The target is an S24 family peptidase from the bacterium Litorimonas, or possibly one domain of it. This family is best known for LexA-type repressors, which switch genes off until they cut themselves.

Target sequence: MLSAIKVEGDSMSPTLCNGDYIVIIKPRSIRAGLIFVINHPRLGCIVKRLETIGESELWFKGDNPISTSSLKIGPVQQEMLRGRAILAITPKGIKRL

The binder is a nanobody of 124 residues, numbered here sequentially along the chain rather than by an antibody scheme.

Starting nanobody: QVQLVESGGSLVQPGGSLRLSCAASGRTSSIIEQGWFRQAPGKEREFVAAIENEDGNPNYADSAKGRFTLSRDNTKNTVYLQMNSLKPDDTAVYYCAALAYVKGNDGNVFRVYWGQGTQVTVSS

Predicted structure:
């Protein structure tokens, strides 16, 4: 089942801008460089790019260098992943992620 | 290996200011981000501020925005937390943190290093 989620905030700018919609699918592949929606216990529902895969955790970063911090996000467990973002729906059209 | 040494914690009156320092040593070329967390008695350790070593733009917790300024001296591998308009709620042990990479079998693996902490007390 496909789901759509509205992007709020600028942490993934310019890749995703505030007000964009993203289409997510269940994550079948977990690989660095992919974009995920995370149900974070402290930060809520956030969208970030997978930076590195550790022994038992995942490390994420936003694409916007001004408003992202891997230390702020902290280690992410795989069960925290809500979905993988595959498309962005923007005022200028649809783009593949 | 990375070692972190904090300094600058003190007793200060409400409305006062403090500047915390965190010097990193050891394998500092592997550090990608340095920052500060704090822990008040009976509470969980919480994020305060962090800055990436290469891009230099700080990120702040909501409680720190407008009052705290994080800066980094790349030549000394040192981050500074300037804390202004201090409130009693800012009372905590402040811990420096560094996120560093180590090469693993399947690519980079991240590790967080912690300092021993420095006490900040805001009391009249």
């Amino acid at each position: 089942m496909l789901s759509a989620i509205k992007v709020e905030g600028d942490s993934m700018s310019p890749t995703l801008c505030n007000g964009d919609y993203i289409v997510i699918i269940k994550p079948r592949s977990i690989r660095a460089g992919l974009i995920f929606v995370i149900n974070h216990p402290r930060l809520g529902c956030i969208v970030k790019r997978l930076e590195t895969i550790g022994e038992s955790e995942l490390w994420f970063k936003g694409d916007n260098p001004i408003s992202t911090s891997s230390l702020k996000i902290g280690p992410v467990q795989q069960e925290m992943l809500r979905g993988r973002a595959i498309l962005a729906i923007t005022p200028k059209g649809i783009k593949r992620l | 290996q990375v070692q972190l040494v904090e300094s600058g914690g003190s007793l200060v009156q409400p409305g006062g200011s403090l500047r915390l320092s965190c010097a990193a040593s050891g394998r500092t070329s592997s550090i990608i981000e340095q920052g500060w967390f704090r822990q008040a008695p009976g509470k969980e350790r919480e994020f305060v501020a962090a800055i990436e070593n290469e891009d230099g733009n700080p990120n702040y917790a909501d409680s720190a925005k407008g009052r705290f300024t994080l800066s980094r001296d790349n030549t000394k591998n040192t981050v500074y937390l300037q804390m202004n308009s201090l409130k009693p709620d800012d009372t905590a042990v402040y811990y420096c943190a560094a996120l560093a990479y180590v090469k693993g079998n399947d690519g980079n693996v991240f590790r967080v290093y912690w300092g021993q902490g420095t006490q900040v007390t805001v009391s009249s």

The site is a strand carrying E51, T52 and I53, the nearby W59, a loop from P65 to S69, and a short helix of S70, L71 and K72, with G74 and P75 at the edge. W59 and L71 offer greasy surface, while E51 and K72 bring opposite charges. In the starting design, E33 in CDR1 hydrogen-bonds to the target's S69 and to the backbone of S70 and L71. CDR3 covers W59 and L71 with L99, F110 and V112, and N59 in CDR2 reaches T68, S69 and K72.

All the structures here, and every claim about stronger or weaker binding, come from a computer model's predictions, not from experiments.

## Candidate 1: Q34Y, P58W and N59S

Once Q34Y, P58W and N59S are made together, the interaction with the target is predicted to be badly undermined, so the starting design stayed in place. Before the change, N59 packed against the target's T68 and S69 and hydrogen-bonded to K72. Q34 only grazed L71, and P58 had no lasting contact. The model could no longer place the variant with confidence. Serine is shorter than asparagine and may not span the same distance, but three mutations came at once and none can be singled out.

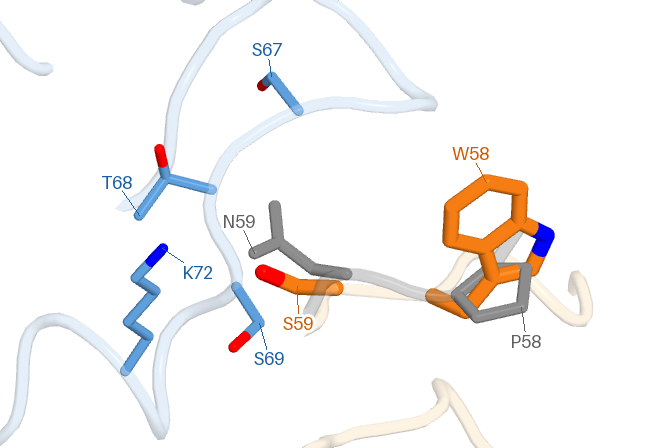
Close-up of N59S and P58W near the target's S67, T68, S69 and K72, with old side chains in gray, new ones in orange and target residues in blue. The close-ups each come from a single predicted structure, whose polar contacts are dashed; the discussion ignores those that don't recur across predictions.

## Candidate 2: E33M

With E33M, binding comes out far weaker than for the best design so far, according to the model, and the mutation was dropped. E33 had been hydrogen-bonding to the target's S69 and to the backbone of S70 and L71, while also packing on S69 and L71. With methionine there, no trustworthy placement emerged. This was a single mutation, so the loss belongs to it. The likely reason is that methionine's side chain can fill space but cannot replace a carboxylate's hydrogen bonds.

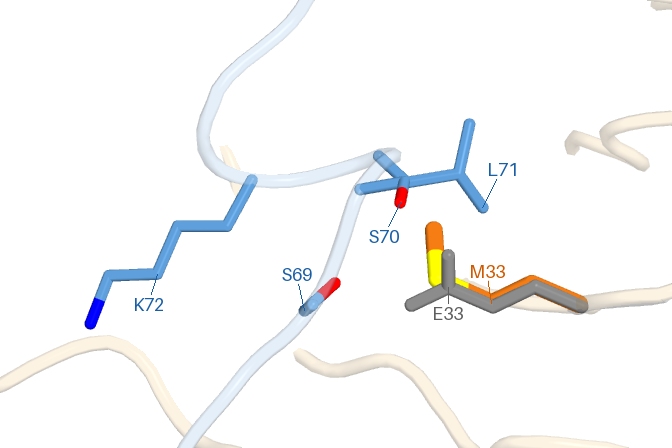
Close-up of E33M, laid onto the earlier design's pose, with the target's S69, S70, L71 and K72.

## Candidate 3: Y101R

Engagement of the target by the Y101R variant intensified in the prediction, and it became the best design so far. Y101, in CDR3, had no steady contact with the target. R101 came just close enough to touch E51. Arginine is positive and E51 negative, so attraction between them is a plausible reason, though the contact is slim support for the gain.

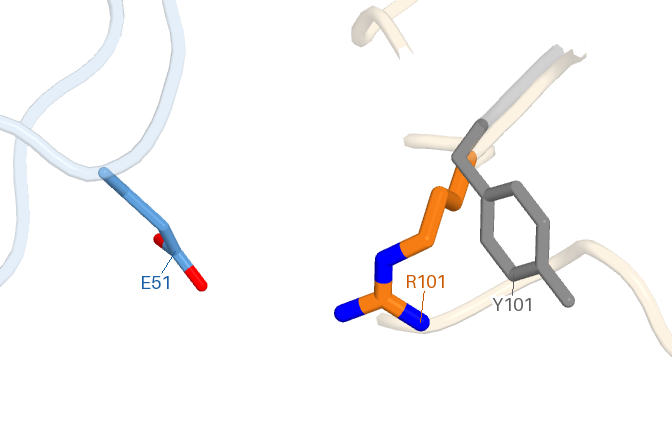
Close-up of Y101R beside the target's E51.

## Candidate 4: L99Y and V109I

Carrying L99Y and V109I, the binder forms a predicted interaction with the target that is weaker than that of the best design so far, which therefore kept R101 with L99 and V109. Taken alone, position 99 looked richer: L99 had packed on W59 and L71, whereas Y99 hydrogen-bonded to E51 and T52 and packed on E51, W59, S70 and L71. But the whole pose shifted. N108 lost its backbone hydrogen bond to T52, F110 came away from T52 and W59, and I109 lost the light touches V109 had made. W114 gained contact with W59. The losses around the tyrosine may have outweighed what it added.

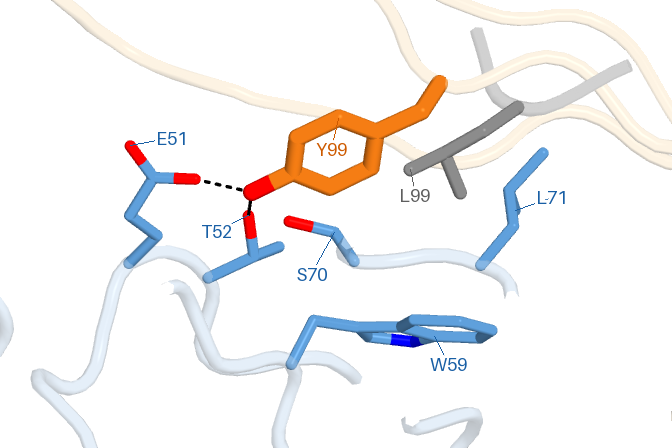
Close-up of L99Y with the target's E51, T52, W59, S70 and L71.

## Candidate 5: V109I and V112R

The binder with V109I and V112R should, by the model's reckoning, bind the target more avidly than the best design so far, and both mutations were carried forward. V112 had packed on the target's W59 and L71. R112 kept both and added P75, while I109 made the same faint contacts as V109, and A97 now packed on L71. Arginine's longer side chain probably explains the extra reach, although the pair was not separated.

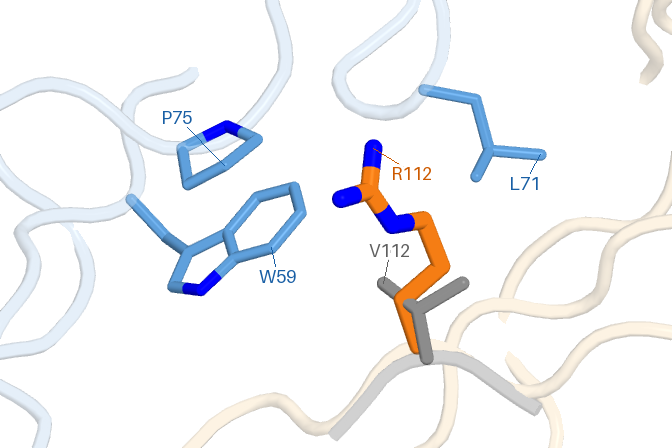
Close-up of V112R with the target's W59, L71 and P75.

## Candidate 6: E52K

Once E52K is made, the interaction with the target is predicted to be about as good as before, and the best design so far kept E52. This CDR2 glutamate had formed a salt bridge with the target's K61. K52 gave that up and hydrogen-bonded to the backbone of T68 instead. Nearby, N59 swapped its bond to K72 for one to the backbone of S67, and R101 formed a salt bridge with E51. Contacts gained and lost seem to have roughly balanced.

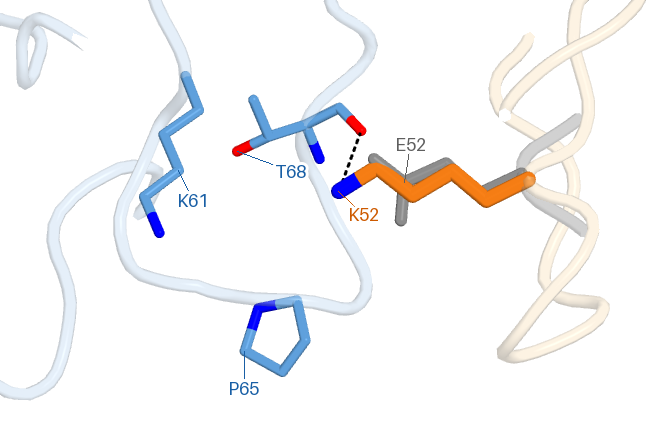
Close-up of E52K with the target's K61, P65 and T68.

## Candidate 7: G107R, F110L and R112S

With G107R, F110L and R112S, binding comes out much weaker than for the best design so far in the prediction, and none of the three was kept. R107 met nothing on the target, just like G107. L110 held T52 and W59 but lost E51, and S112 held only W59 where R112 had also covered L71 and P75. N59's bond to K72 and A97's packing on L71 disappeared too. Shorter side chains covering less surface may be part of the reason, but the blame cannot be divided.

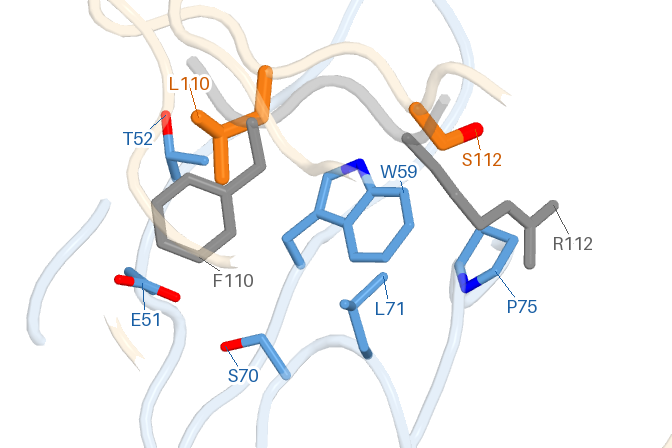
Close-up of F110L and R112S with the target's E51, T52, W59, S70, L71 and P75.

## Candidate 8: N53W, R101Y and F110L

Engagement of the target by the variant with N53W, R101Y and F110L persisted almost unchanged in the model, so the best design so far stood. W53 found no more to hold than N53 had. Y101 brushed E51 much as R101 did, and L110 packed on E51, T52 and W59 just as F110 had. I109 also settled on G54. With the contacts so well preserved, an even result is unsurprising.

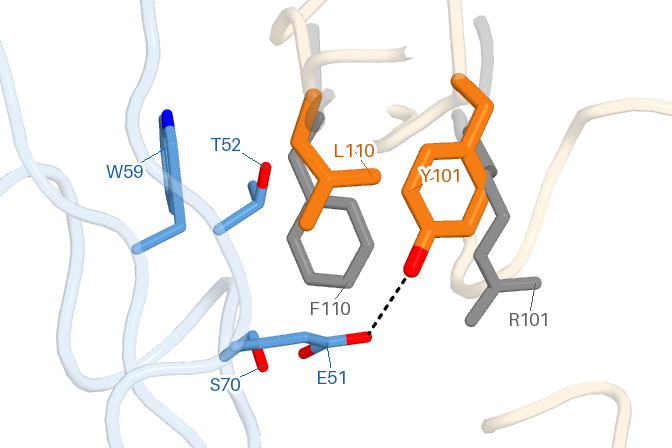
Close-up of F110L and R101Y with the target's E51, T52, W59 and S70.

## Candidate 9: E33R, L99K and R112F

Carrying E33R, L99K and R112F, the binder forms a predicted interaction with the target that is far weaker than that of the best design so far, and all three were discarded. They replaced E33 with its hydrogen bonds to S69, S70 and L71, L99 with its packing on W59, S70 and L71, and R112 with its hold on W59, L71 and P75. No reliable pose remained. Reversing the charge at 33 and putting a charge at 99 against greasy residues are both plausible causes, but they were not tested apart.

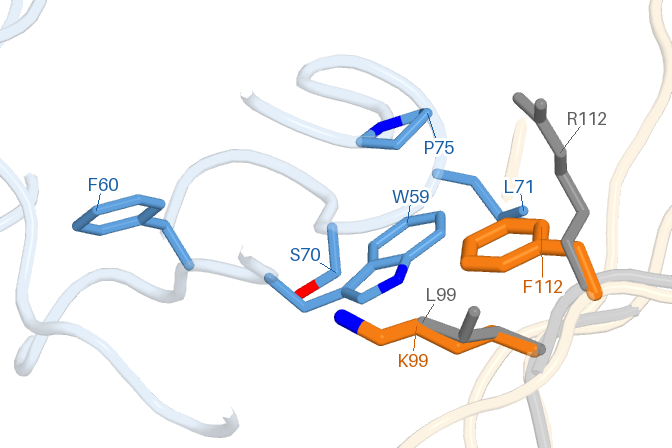
Close-up of R112F and L99K, laid onto the earlier design's pose, with the target's W59, F60, S70, L71 and P75.

## Candidate 10: A50S and F110Y

The binder with A50S and F110Y should bind the target about as avidly as the best design so far, the model suggests, so nothing changed hands. S50 kept A50's packing on L71 and added a hydrogen bond to S69. Y110 kept F110's packing on E51, T52 and W59 and added a hydrogen bond to E51. I109 gained G54, while N59 lost its bond to K72. That loss may have offset the new polar contacts.

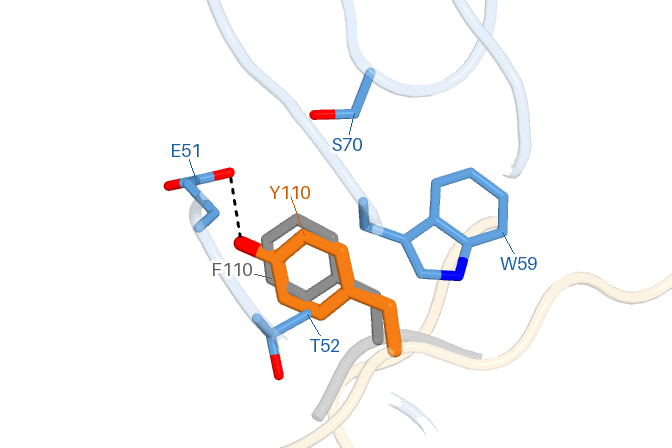
Close-up of F110Y with the target's E51, T52, W59 and S70.

## Candidate 11: L99Y, N108I and F110P

Once L99Y, N108I and F110P are made together, the interaction with the target is predicted to be strengthened, and all three entered the best design so far. Y99 added hydrogen bonds to E51 and T52 and packed on E51 as well as L99's old partners, W59, S70 and L71. I108 lightly touched T52 and I53. P110 left E51 but packed on T52, I53, G54 and W59, and R101 now hydrogen-bonded to T52. E52's salt bridge with K61 and N59's bond to K72 were lost. Tyrosine's mix of aromatic ring and polar hydroxyl suits this spot, yet L99Y had accompanied a weaker result earlier, so its surroundings probably matter.

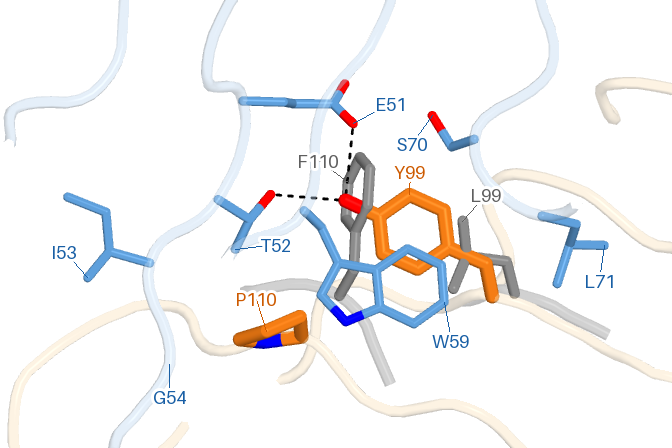
Close-up of L99Y and F110P with the target's E51, T52, I53, G54, W59, S70 and L71.

## Candidate 12: A97E, P110H and R112S

With A97E, P110H and R112S, binding comes out far weaker than for the best design so far, again as a prediction, and the trio was rejected. A97 had packed on L71, P110 on T52, I53, G54 and W59, and R112 on W59, L71 and P75. The model lost its grip on where the variant sits. A charged glutamate facing greasy L71 is one likely problem among three possible ones.

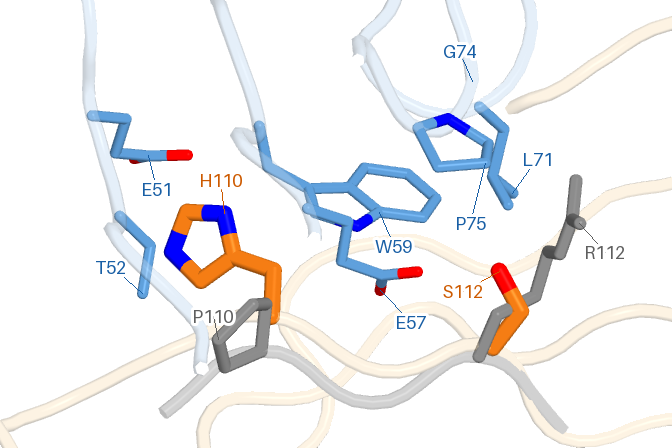
Close-up of P110H and R112S, laid onto the earlier design's pose, with the target's E51, T52, E57, W59, L71, G74 and P75.

## Candidate 13: E52K

Engagement of the target by the E52K variant held level in the model, and the best design so far kept its glutamate. E52 no longer had a steady partner on the target here. K52 merely grazed T68, while N59 gained a hydrogen bond to the backbone of S67. With so little resting on position 52, a change of charge there had little to disturb.

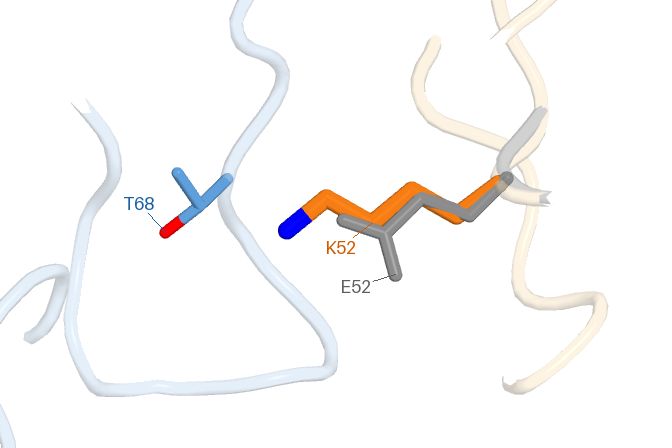
Close-up of E52K with the target's T68.

## Candidate 14: Q34Y, G35L and Y99R

Carrying Q34Y, G35L and Y99R, the binder forms a predicted interaction with the target that is much weaker than that of the best design so far, which was left as it was. Q34 and G35 had only skimmed L71, but Y99 held E51 and T52 by hydrogen bonds and packed on E51, W59, S70 and L71. No dependable placement survived. Arginine lacks tyrosine's aromatic ring, and leucine is far bulkier than glycine; either could be responsible.

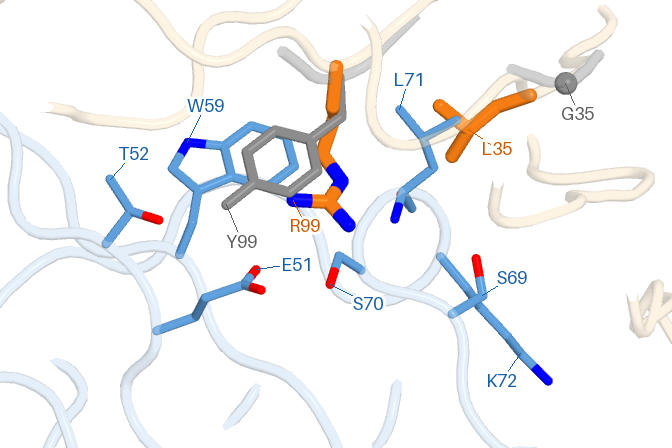
Close-up of Y99R and G35L, laid onto the earlier design's pose, with the target's E51, T52, W59, S69, S70, L71 and K72.

## Candidate 15: E33W, Y99L and P110M

The binder with E33W, Y99L and P110M should bind the target far less avidly than the best design so far, in the model's view, and it went no further. The mutations removed E33's hydrogen bonds to S69, S70 and L71, Y99's to E51 and T52, and P110's packing on T52, I53, G54 and W59. The pose became uncertain. Tryptophan cannot stand in for glutamate's negative charge, which may account for much of the drop, though the other two changes remain suspects.

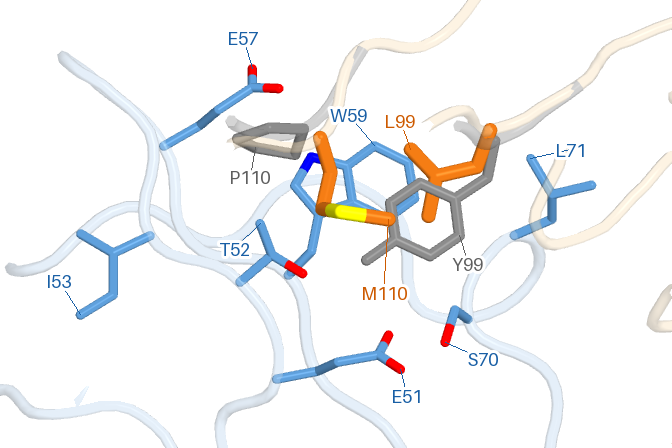
Close-up of P110M and Y99L, laid onto the earlier design's pose, with the target's E51, T52, I53, E57, W59, S70 and L71.

## Candidate 16: Q34Y and D106G

Once Q34Y and D106G are made, the interaction with the target is predicted to stay about level with the best design so far, which remained in place. Y34 skimmed L71 as lightly as Q34 had, and position 106 touched nothing before or after. Neither residue appears to carry much of the interface.

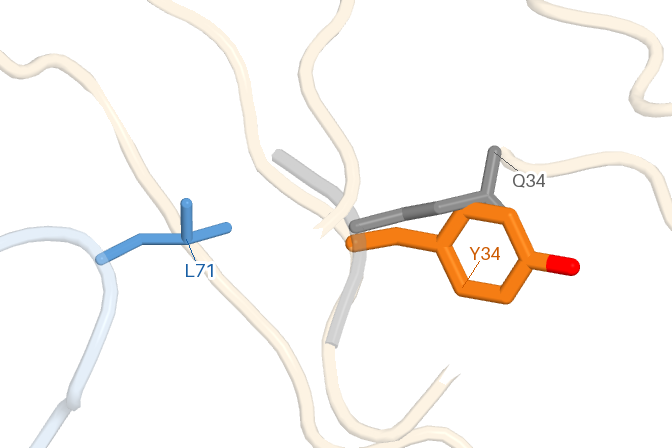
Close-up of Q34Y with the target's L71.

## Candidate 17: A97I and R101S

With A97I and R101S, binding comes out far weaker than for the best design so far, as modelled, and both were turned down. A97 had packed on L71, and R101 had packed on E51 and T52 with a hydrogen bond to T52. The variant had no settled pose. Isoleucine may be too bulky for the space beside L71, and serine is too short to match arginine's reach; the two effects cannot be told apart.

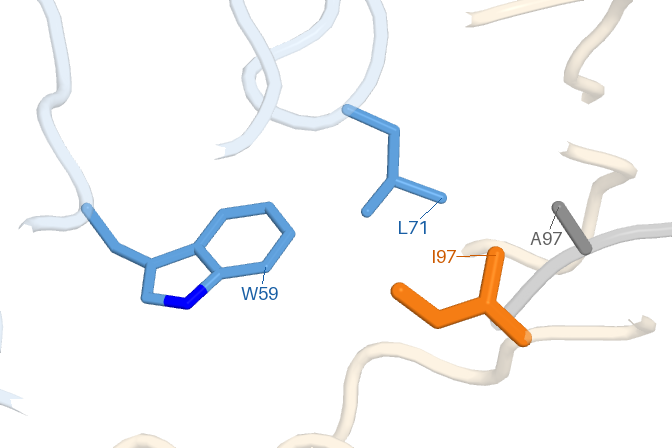
Close-up of A97I with the target's W59 and L71.

## Candidate 18: Q34Y

Engagement of the target by the Q34Y variant was predicted to carry on unchanged, and the best design so far kept Q34. Tyrosine skimmed L71 just as glutamine did. Tested alone, the swap looks neutral, which makes it an unlikely main culprit in the failed groups that included it.

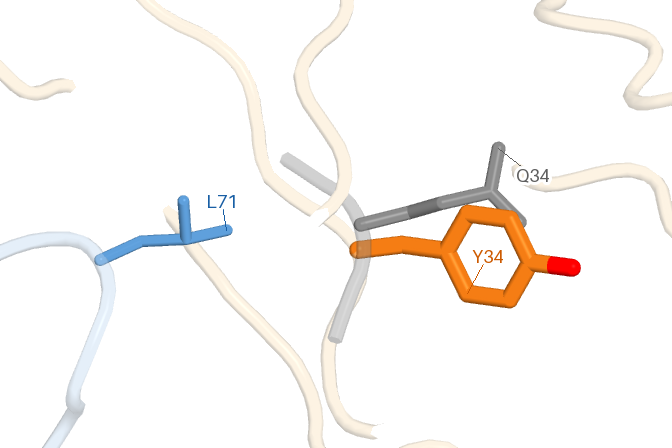
Close-up of Q34Y with the target's L71.

## What this target wants from a binder

The overall best was the design from candidate 11, carrying L99Y, Y101R, N108I, V109I, F110P and V112R. It is predicted to bind far better than the starting nanobody.

Final nanobody: QVQLVESGGSLVQPGGSLRLSCAASGRTSSIIEQGWFRQAPGKEREFVAAIENEDGNPNYADSAKGRFTLSRDNTKNTVYLQMNSLKPDDTAVYYCAAYARVKGNDGIIPRRYWGQGTQVTVSS

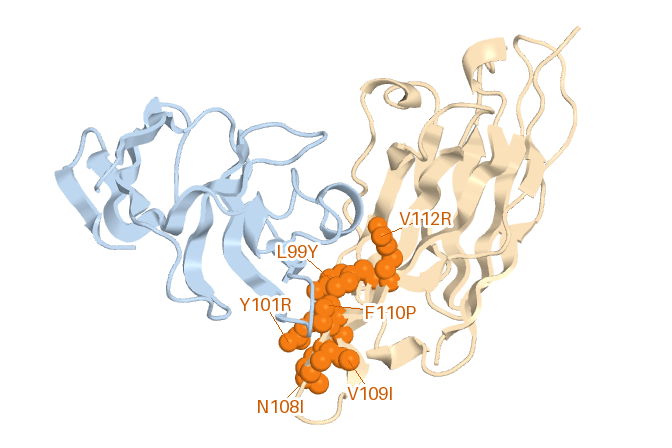
The whole final complex, with the target in pale blue, the binder in pale orange, and the side chains that differ from the start as orange spheres.

The predictions favor keeping a glutamate at 33, where it hydrogen-bonds to S69 and to the backbone of S70 and L71. Methionine alone was enough to spoil the pose, and arginine and tryptophan appeared only in failed groups.

Around L71 they favor a snug, greasy fit. F37, F47, A50 and A97 all pack there, and both larger replacements at 97, glutamate and isoleucine, came in groups that failed.

Across CDR3, tyrosine at 99 can serve both W59 and the polar strand at E51 and T52, but it paid off only in the company of other changes. Arginine at 101 suits E51, though tyrosine was tolerated there in one combination. Arginine at 112 spans W59, L71 and P75, and groups that replaced it with serine or phenylalanine did badly. Position 110 is more forgiving: phenylalanine, leucine and tyrosine all appeared in designs that held level, and proline came in with a gain.

Positions 34 and 52 offer little leverage, since swaps there, tested alone, changed almost nothing. The broader lesson is to protect E33 and the contacts with W59 and L71 first, and not to expect an added hydrogen bond to help if it costs contacts elsewhere.